The target is molybdopterin adenylyltransferase, an enzyme of molybdenum cofactor biosynthesis; the chain used here may be one domain of it. The binder is a 66-residue helical miniprotein.

Target sequence: MTQFKVGLVSISDRASQGVYEDKGLPALQQWLEQALIAPFAVEKRLIPDEQPLIEQTLKELVDECGCHLVLTTGGTGPAKRDVTPDATLAVADREMPGFGEQMRQISLQFVPTAILSRQVGVIRKESLILNLPGQPKAIKETLEGLKDENGKVIVKGIFAAVPYCLELLSGIYIDTHKAIVDSFRPKKK

Starting binder sequence: SPFSADSKRRVREAIKDDPFARRQFRRLLRADGEEAPRLAKEYLRSLELFGPGDAAEEFEEVLREQ

Predicted structure:
Amino acid sequence: MTQFKVGLVSISDRASQGVYEDKGLPALQQWLEQALIAPFAVEKRLIPDEQPLIEQTLKELVDECGCHLVLTTGGTGPAKRDVTPDATLAVADREMPGFGEQMRQISLQFVPTAILSRQVGVIRKESLILNLPGQPKAIKETLEGLKDENGKVIVKGIFAAVPYCLELLSGIYIDTHKAIVDSFRPKKK
Amino acid sequence: SPFSADSKRRVREAIKDDPFARRQFRRLLRADGEEAPRLAKEYLRSLELFGPGDAAEEFEEVLREQ
């Protein structure tokens, strides 16, 4: 029985050099611990905004570490050193445009400049790689979506589609606490 | 603008290497009183999505001091 393994990559020149404490990796791990029902293994990396190193890291996590899912945070804006999506596409077998589209739809609930966000989702081998925003609040909103004060869904988060996507890619089974993310699977008897 | 000279300096340092964040902040500083609260909220959200380093935290702290 293979345990679910997730790679978490925080991409920040300033955090990787110790200029400030990285908040991306703790936010990702904490959210996954709250959202996922079963235990999982984690591989963590904190690296600078250097495209060759991002590519190498993503390949290592998929090809050598056997991560079924890789989540990145940071480097998704329009600036010259925002190269995370470029690195992600460079190591991809196929792009999954729907993830990027949904992430922007979620962010457009808050601010019109979300259209400048460049994050993507891709497949490499049997693994899913998703780019996420840099800050913890935006990470949470992207993963779980938005609900109103009565708990009614305003917009679905991208993690609703992740468990079924992973099952189709590699056969790995994961499930989520419905109160955090109501994940999708097609019904069968 | 409603921001102190110290607040502006702190934000500018955090965004100094990101020309998009710098232009957005410049526009916010020129906003009139009716637009300024909305543009400040939008700027914080933009920094949270793809702003450089600790810029979102710095700007949020500046807003609390207002």

The site on the target mixes greasy and charged surface. Phe110, Val111, Pro112, Thr113, Ala114 and Leu116 form its centre, with Ser107 close by. The loop at Gly77, Pro78 and Ala79 lies on one side, and the stretch from Pro133 to Gln135 offers backbone as well as side chains. Around these sit the charged residues Arg14, Lys23, Asp82, Lys137 and Glu141.

The binder's helix 3 covers the centre with Glu42, Arg45, Ser46, Glu48, Leu49 and Phe50. Phe20 on helix 2 packs against Pro78 and Ala79. After helix 3, a loop carrying Gly53 and Asp54 reaches Tyr20 and Arg14 of the target, and Glu57 on helix 4 forms a salt bridge with Lys23.

Every structure and every verdict below is computed; nobody has measured binding for these designs. Each mutant is compared with the baseline, the best design so far, and replaces it only if it is predicted to bind better.

True or false: G53P would boost the binder's affinity for the target?

Result: False; predicted affinity goes down, and the baseline stays. Gly53 sits in the loop after helix 3, where its backbone hydrogen-bonds to the target's Tyr20 and Gln135. Pro53 keeps those bonds and even adds packing on Ser12 and Tyr20. What disappears is a backbone hydrogen bond between the binder's Leu49 and the target's Gly134. Perhaps the bulkier proline nudges the end of helix 3 away from its best position.

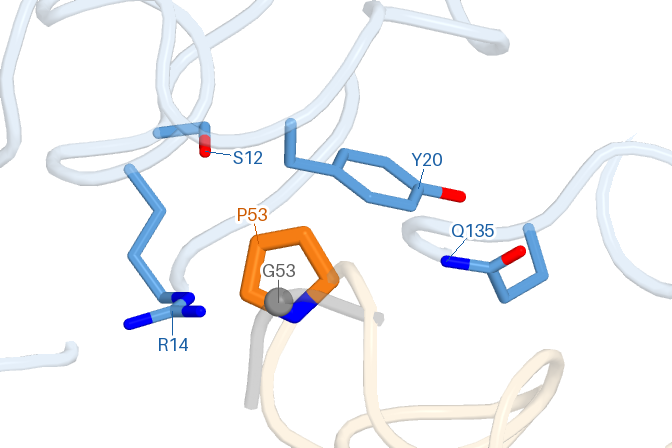
G53P in close-up, with the old side chain in gray, the new one in orange and the target's Ser12, Arg14, Tyr20 and Gln135 in blue. These views use one predicted model apiece and draw its polar contacts as dashes; the discussion ignores those that don't recur across predictions.

How does E48Q affect this binder compared with the baseline?

Result: It probably matches the baseline, by prediction, so it is not carried forward. Residue 48 is on helix 3, facing the target's Gln135. Glutamate packs on that residue and shares a backbone-to-backbone hydrogen bond with it, and glutamine does exactly the same. The two side chains are nearly equal in size, which may be why the swap costs so little despite removing a charge.

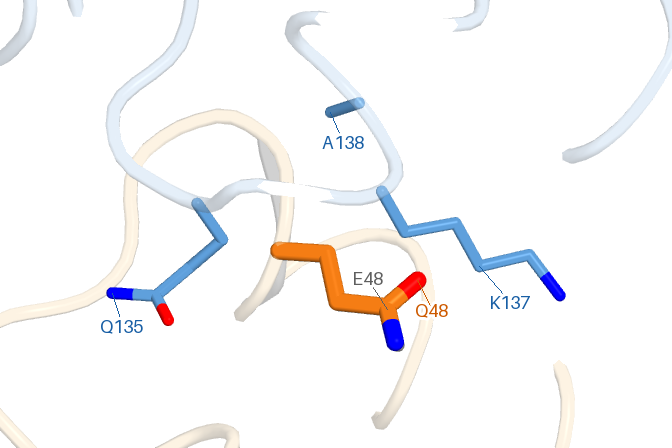
E48Q in close-up, with the target's Gln135, Lys137 and Ala138.

Would the binder bind better or worse after R45H/F50S?

Result: Far worse, according to the prediction; the baseline stays. Both residues are on helix 3. Arg45 lies along Phe110 and Val111 and forms a salt bridge with Glu141, though it also sits near the like-charged Lys137. Phe50 fills the space between Gly77, Pro78, Thr113, Leu116 and Ser117. The mutant's complex is not modelled confidently, so no new contacts can be read. Serine is far smaller and more polar than phenylalanine, a likely handicap here, but the pair doesn't show how the loss divides between the two changes.

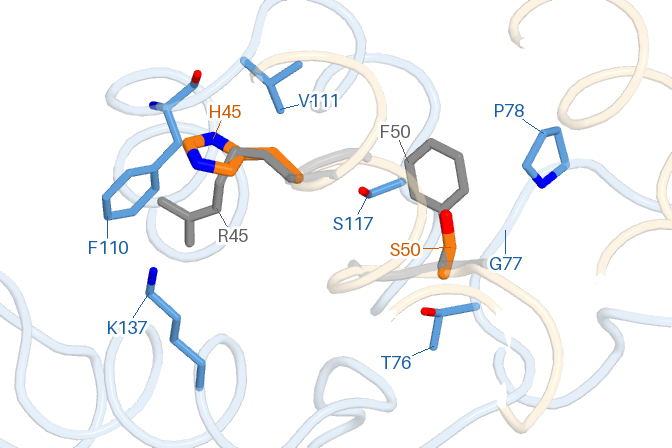
R45H and F50S laid onto the earlier design's pose, with the target's Thr76, Gly77, Pro78, Phe110, Val111, Ser117 and Lys137.

Is binding impaired by E48D/L49E?

Result: Yes, badly impaired, the model predicts, and the baseline is kept. These are neighbours on helix 3. Glu48 engages Gln135, while Leu49 packs on Ser107, Ala114 and Pro133 and bonds backbone to backbone with Gly134. With both changed, the model can't settle on a reliable arrangement. A charged glutamate in place of a greasy leucine is a plausible problem, yet the shorter aspartate came along with it, so neither change can be blamed alone.

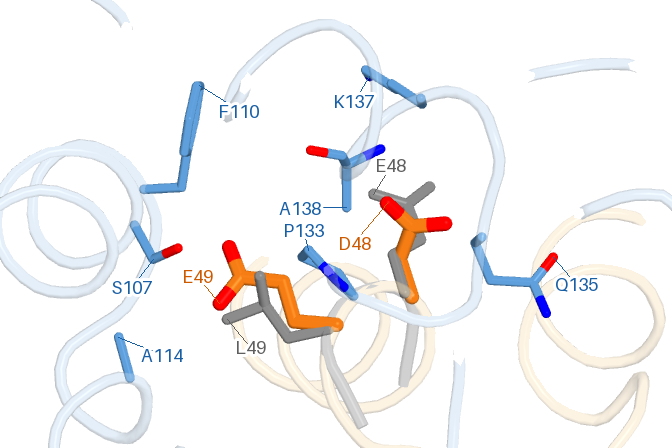
E48D and L49E laid onto the earlier design's pose, with the target's Ser107, Phe110, Ala114, Pro133, Gln135, Lys137 and Ala138.

True or false: A14V/P19E would boost the binder's affinity for the target?

Result: True; predicted affinity goes up, and this mutant becomes the baseline. Neither original residue makes a steady contact. Val14, on helix 1, only grazes the target's Arg14. Glu19, at the start of helix 2, does more: it packs on Ala79, and its side chain hydrogen-bonds to the backbone of Lys80. The new polar contact may well help, but the two changes arrive together, so the gain can't be assigned to either.

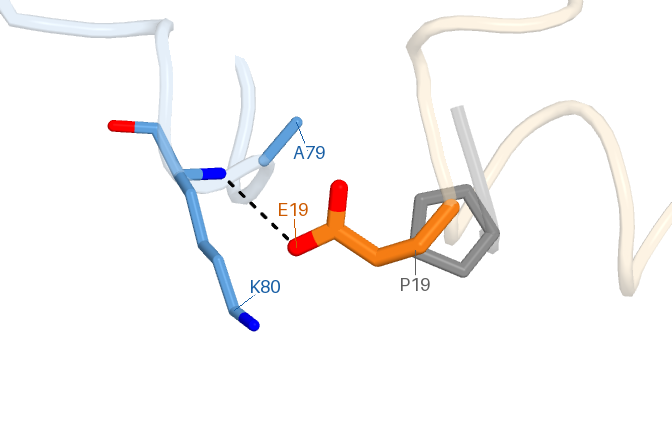
P19E in close-up, with the target's Ala79 and Lys80.

How does R45Q affect this binder compared with the baseline?

Result: It probably underperforms the baseline, the prediction says, so Arg45 stays. Gln45 still packs on Phe110 and Val111, just as the arginine does. The difference is electrostatic: the salt bridge with the target's Glu141 is gone, and so is the unfavourable closeness to Lys137. The inference is that the attraction to Glu141 is worth more than relief from Lys137.

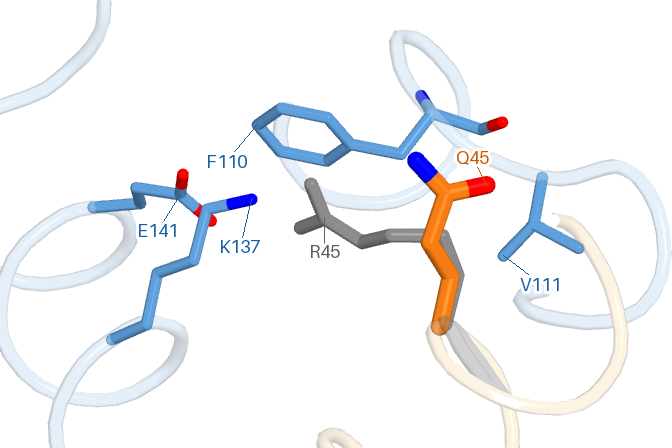
R45Q in close-up, with the target's Phe110, Val111, Lys137 and Glu141.

Would the binder bind better or worse after D54N?

Result: Neither; predicted binding is about the same, and the baseline stays as it is. Asp54 is in the loop before helix 4, where it packs on Tyr20 and forms a salt bridge with the target's Arg14. Asn54 keeps the Tyr20 contact but loses its hold on Arg14. Asparagine is close to aspartate in size and still polar, so this salt bridge seems to contribute little to the prediction.

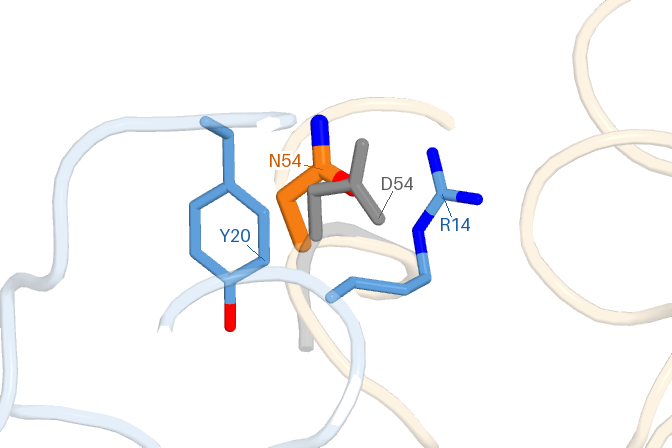
D54N in close-up, with the target's Arg14 and Tyr20.

Is binding impaired by F20E?

Result: Yes, severely, in the prediction, and the change is dropped. Phe20 is on helix 2, with its ring against the target's Pro78 and Ala79. Once glutamate takes its place, the model no longer offers a dependable complex. This is a single change, so the loss belongs to it. A charged side chain is probably a poor substitute for an aromatic one against two nonpolar residues.

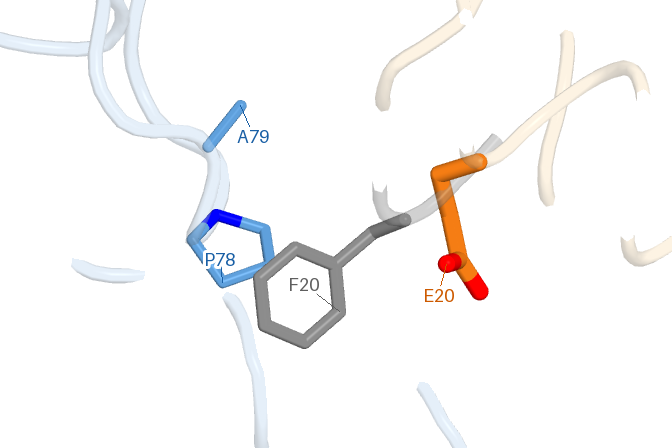
F20E in close-up, with the target's Pro78 and Ala79.

True or false: E42W/A56G would boost the binder's affinity for the target?

Result: False; predicted affinity falls steeply, and the baseline stays. Glu42, on helix 3, packs on Val111, and Ala56, on helix 4, packs on Gln135. The mutant yields no trustworthy interface to compare with that. Tryptophan is much larger than glutamate and may not fit, but glycine also removes a small contact on another helix, and this result can't separate the two.

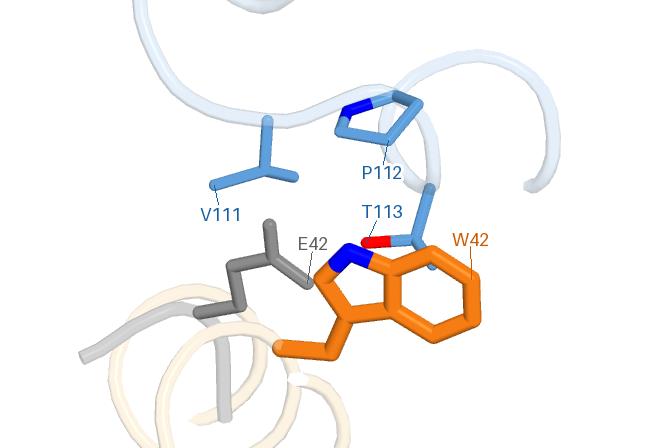
E42W in close-up, with the target's Val111, Pro112 and Thr113.

How does E19D/L47A affect this binder compared with the baseline?

Result: It probably underperforms the baseline by a wide margin, as predicted, and is not kept. Glu19 is the helix 2 residue that packs on Ala79 and hydrogen-bonds to the backbone of Lys80. Leu47, on helix 3, has only marginal contact with Gln135. The model loses confidence in the whole complex. Aspartate is shorter and may not reach as glutamate does, while alanine trims a large greasy side chain; which matters more is unresolved.

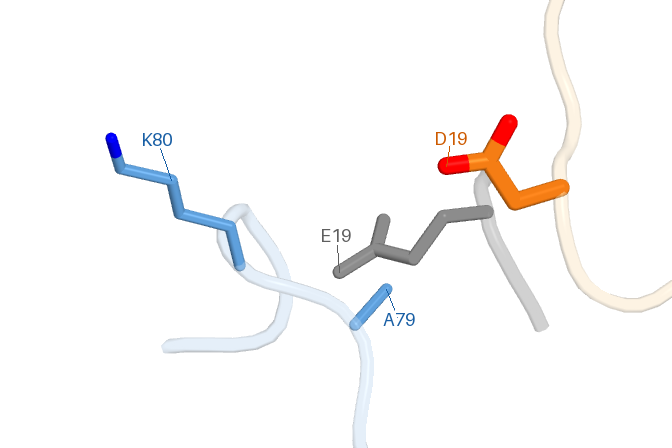
E19D in close-up, with the target's Ala79 and Lys80.

Would the binder bind better or worse after E48Q, now made on the baseline that carries Val14 and Glu19?

Result: Better, the prediction says, and Gln48 joins the baseline. As in the first test of this change, the listed contacts are identical before and after: packing on Gln135 and a backbone-to-backbone hydrogen bond with it. They therefore don't explain the gain. The same change looked neutral in the earlier background, so its benefit may depend on the surrounding sequence.

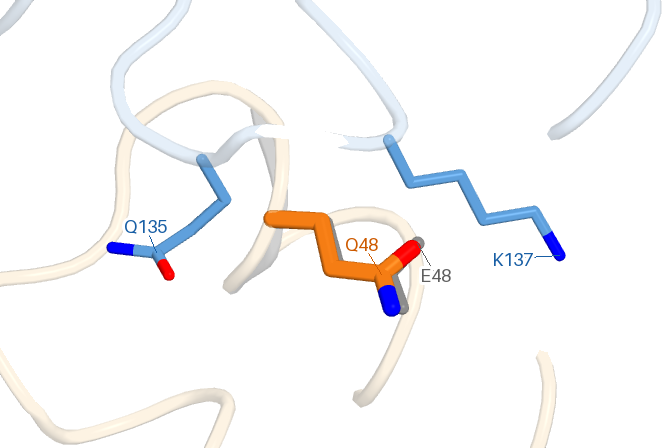
E48Q in close-up, with the target's Gln135 and Lys137.

Is binding impaired by F50L?

Result: Yes, predicted binding is impaired, and Phe50 stays. Leu50 still packs on Gly77, Thr113, Leu116 and Ser117 but no longer touches Pro78. Elsewhere on helix 3, Glu42 loses its packing on Val111, and residues 48 and 49 lose their backbone hydrogen bonds with Gln135 and Gly134. Leucine is greasy but smaller and not aromatic, so it probably fills this spot less completely.

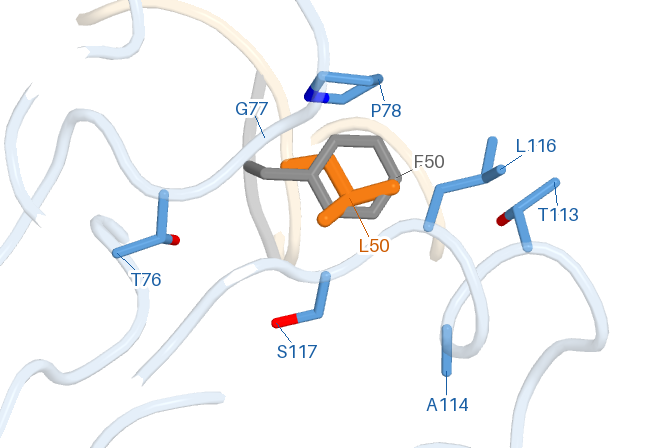
F50L in close-up, with the target's Thr76, Gly77, Pro78, Thr113, Ala114, Leu116 and Ser117.

True or false: D18L/L49I would boost the binder's affinity for the target?

Result: False; predicted affinity drops sharply, and the baseline stays. Asp18 lies in the loop before helix 2, close to the target's Asp82, whose like charge should repel it. Leu49 packs on Ser107, Ala114 and Pro133 and bonds through its backbone to Gly134. Removing the Asp18 charge might look helpful, yet the mutant has no reliably modelled interface. The contacts don't say why, and the pair alone doesn't show which change is responsible.

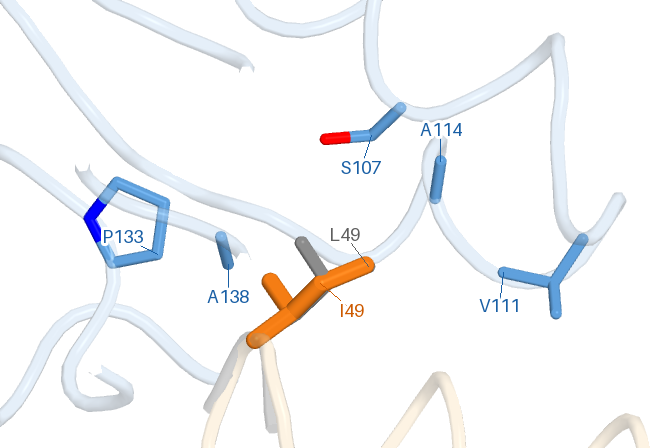
L49I in close-up, with the target's Ser107, Val111, Ala114, Pro133 and Ala138.

How does E42Y affect this binder compared with the baseline?

Result: It probably underperforms the baseline, on this prediction, so Glu42 remains. Tyr42 packs on Val111, as glutamate does, and adds Pro112. More contact does not bring a better verdict here, and the contact list doesn't explain why. One possibility is that a bulky aromatic side chain fits awkwardly at this point on helix 3.

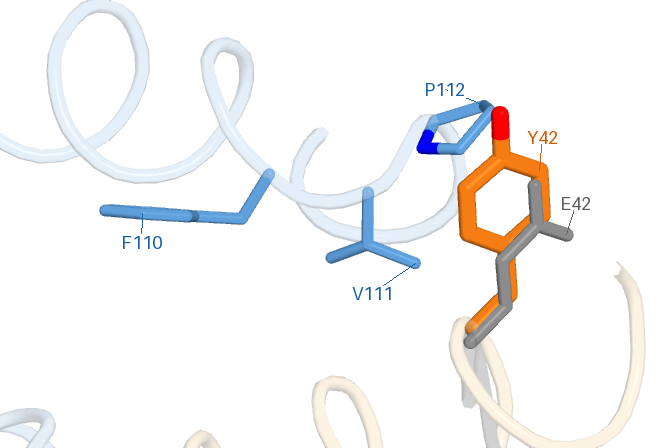
E42Y in close-up, with the target's Phe110, Val111 and Pro112.

Would the binder bind better or worse after Q48L/L49I?

Result: Neither; the prediction puts it level with the baseline, which is unchanged. Leu48 still packs on Gln135 but loses the backbone-to-backbone hydrogen bond there. Ile49 holds on to Ser107 and Ala114 while giving up Pro133 and the backbone bond with Gly134. Both new side chains are greasy, which may offset part of what is lost, though the pair hides what each change does.

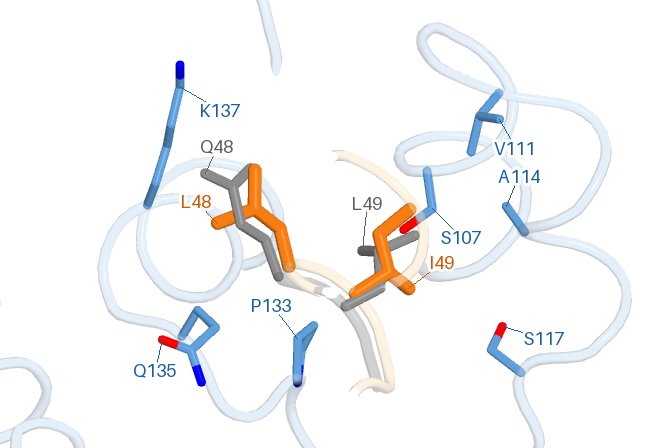
Q48L and L49I in close-up, with the target's Ser107, Val111, Ala114, Ser117, Pro133, Gln135 and Lys137.

Is binding impaired by L49I on its own?

Result: Not at all; predicted binding is enhanced, and Ile49 enters the baseline. On paper it gives contacts away: only the packing on Ser107 remains, without Ala114, Pro133 or the backbone bond with Gly134. The contacts therefore don't account for the gain. The result does clarify two earlier mutants built on the same baseline. Since L49I helps alone, D18L, or its combination with L49I, is the likely source of that sharp drop, and Q48L probably cancels the benefit in the other pair.

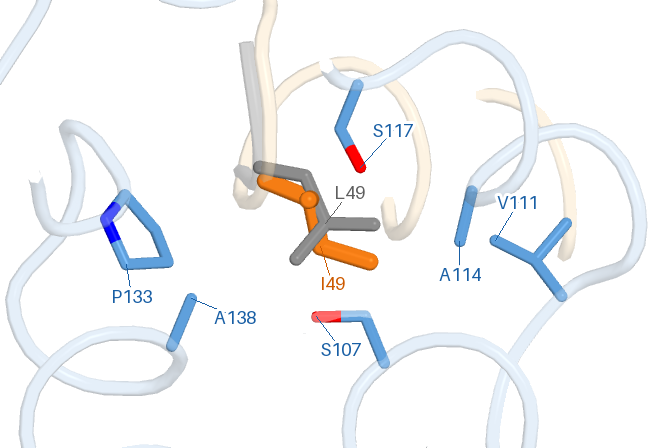
L49I in close-up, with the target's Ser107, Val111, Ala114, Ser117, Pro133 and Ala138.

The last baseline is the best design overall. It carries A14V, P19E, E48Q and L49I, and it is predicted to bind far better than the starting design, with a confidently modelled interface.

Final binder sequence: SPFSADSKRRVREVIKDDEFARRQFRRLLRADGEEAPRLAKEYLRSLQIFGPGDAAEEFEEVLREQ

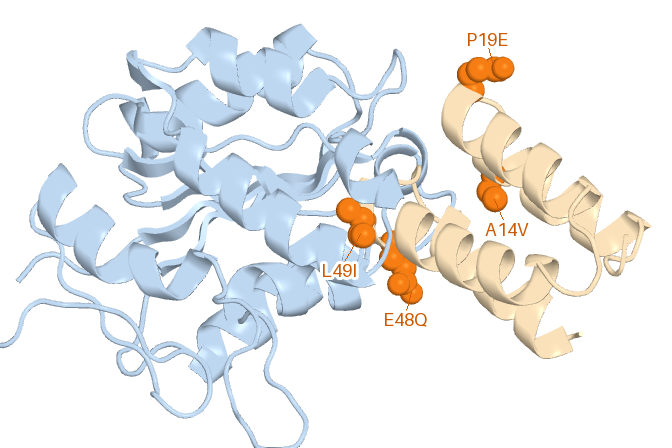
The whole final complex, with the target in pale blue, the binder in pale orange and the side chains that differ from the start as orange spheres.

What does this target want from a binder? The predictions favor large aromatic side chains at two positions. Phe20 covers Pro78 and Ala79, and glutamate there is strongly disfavored. Phe50 fills the space around Gly77, Pro78, Thr113 and Leu116; even leucine is a step down.

Position 45 favors a long, positively charged side chain that can lie on Phe110 and Val111 and still meet Glu141. Glutamine keeps the packing but not the charge, and is predicted to be weaker. Position 49 favors a greasy, branched side chain, with isoleucine ahead of leucine; glutamate looks risky, though it was tried only alongside E48D. Position 48, beside Gln135, favors glutamine, with glutamate equal or slightly behind depending on the background. Leucine there seems to cost something.

Near Ala79 and Lys80, glutamate at position 19 looks useful, but it arrived with A14V, and its shortening to aspartate was tried only with L47A. In the loop after helix 3, glycine at 53 is preferred to proline, while position 54 accepts aspartate or asparagine.

The things to avoid are bulky aromatics at position 42, where tyrosine is predicted to hurt and tryptophan fails in a pair, and probably leucine at position 18, despite the nearby Asp82. Finally, counting contacts is a poor guide here: E42Y gains one and looks worse, while L49I loses several and looks better.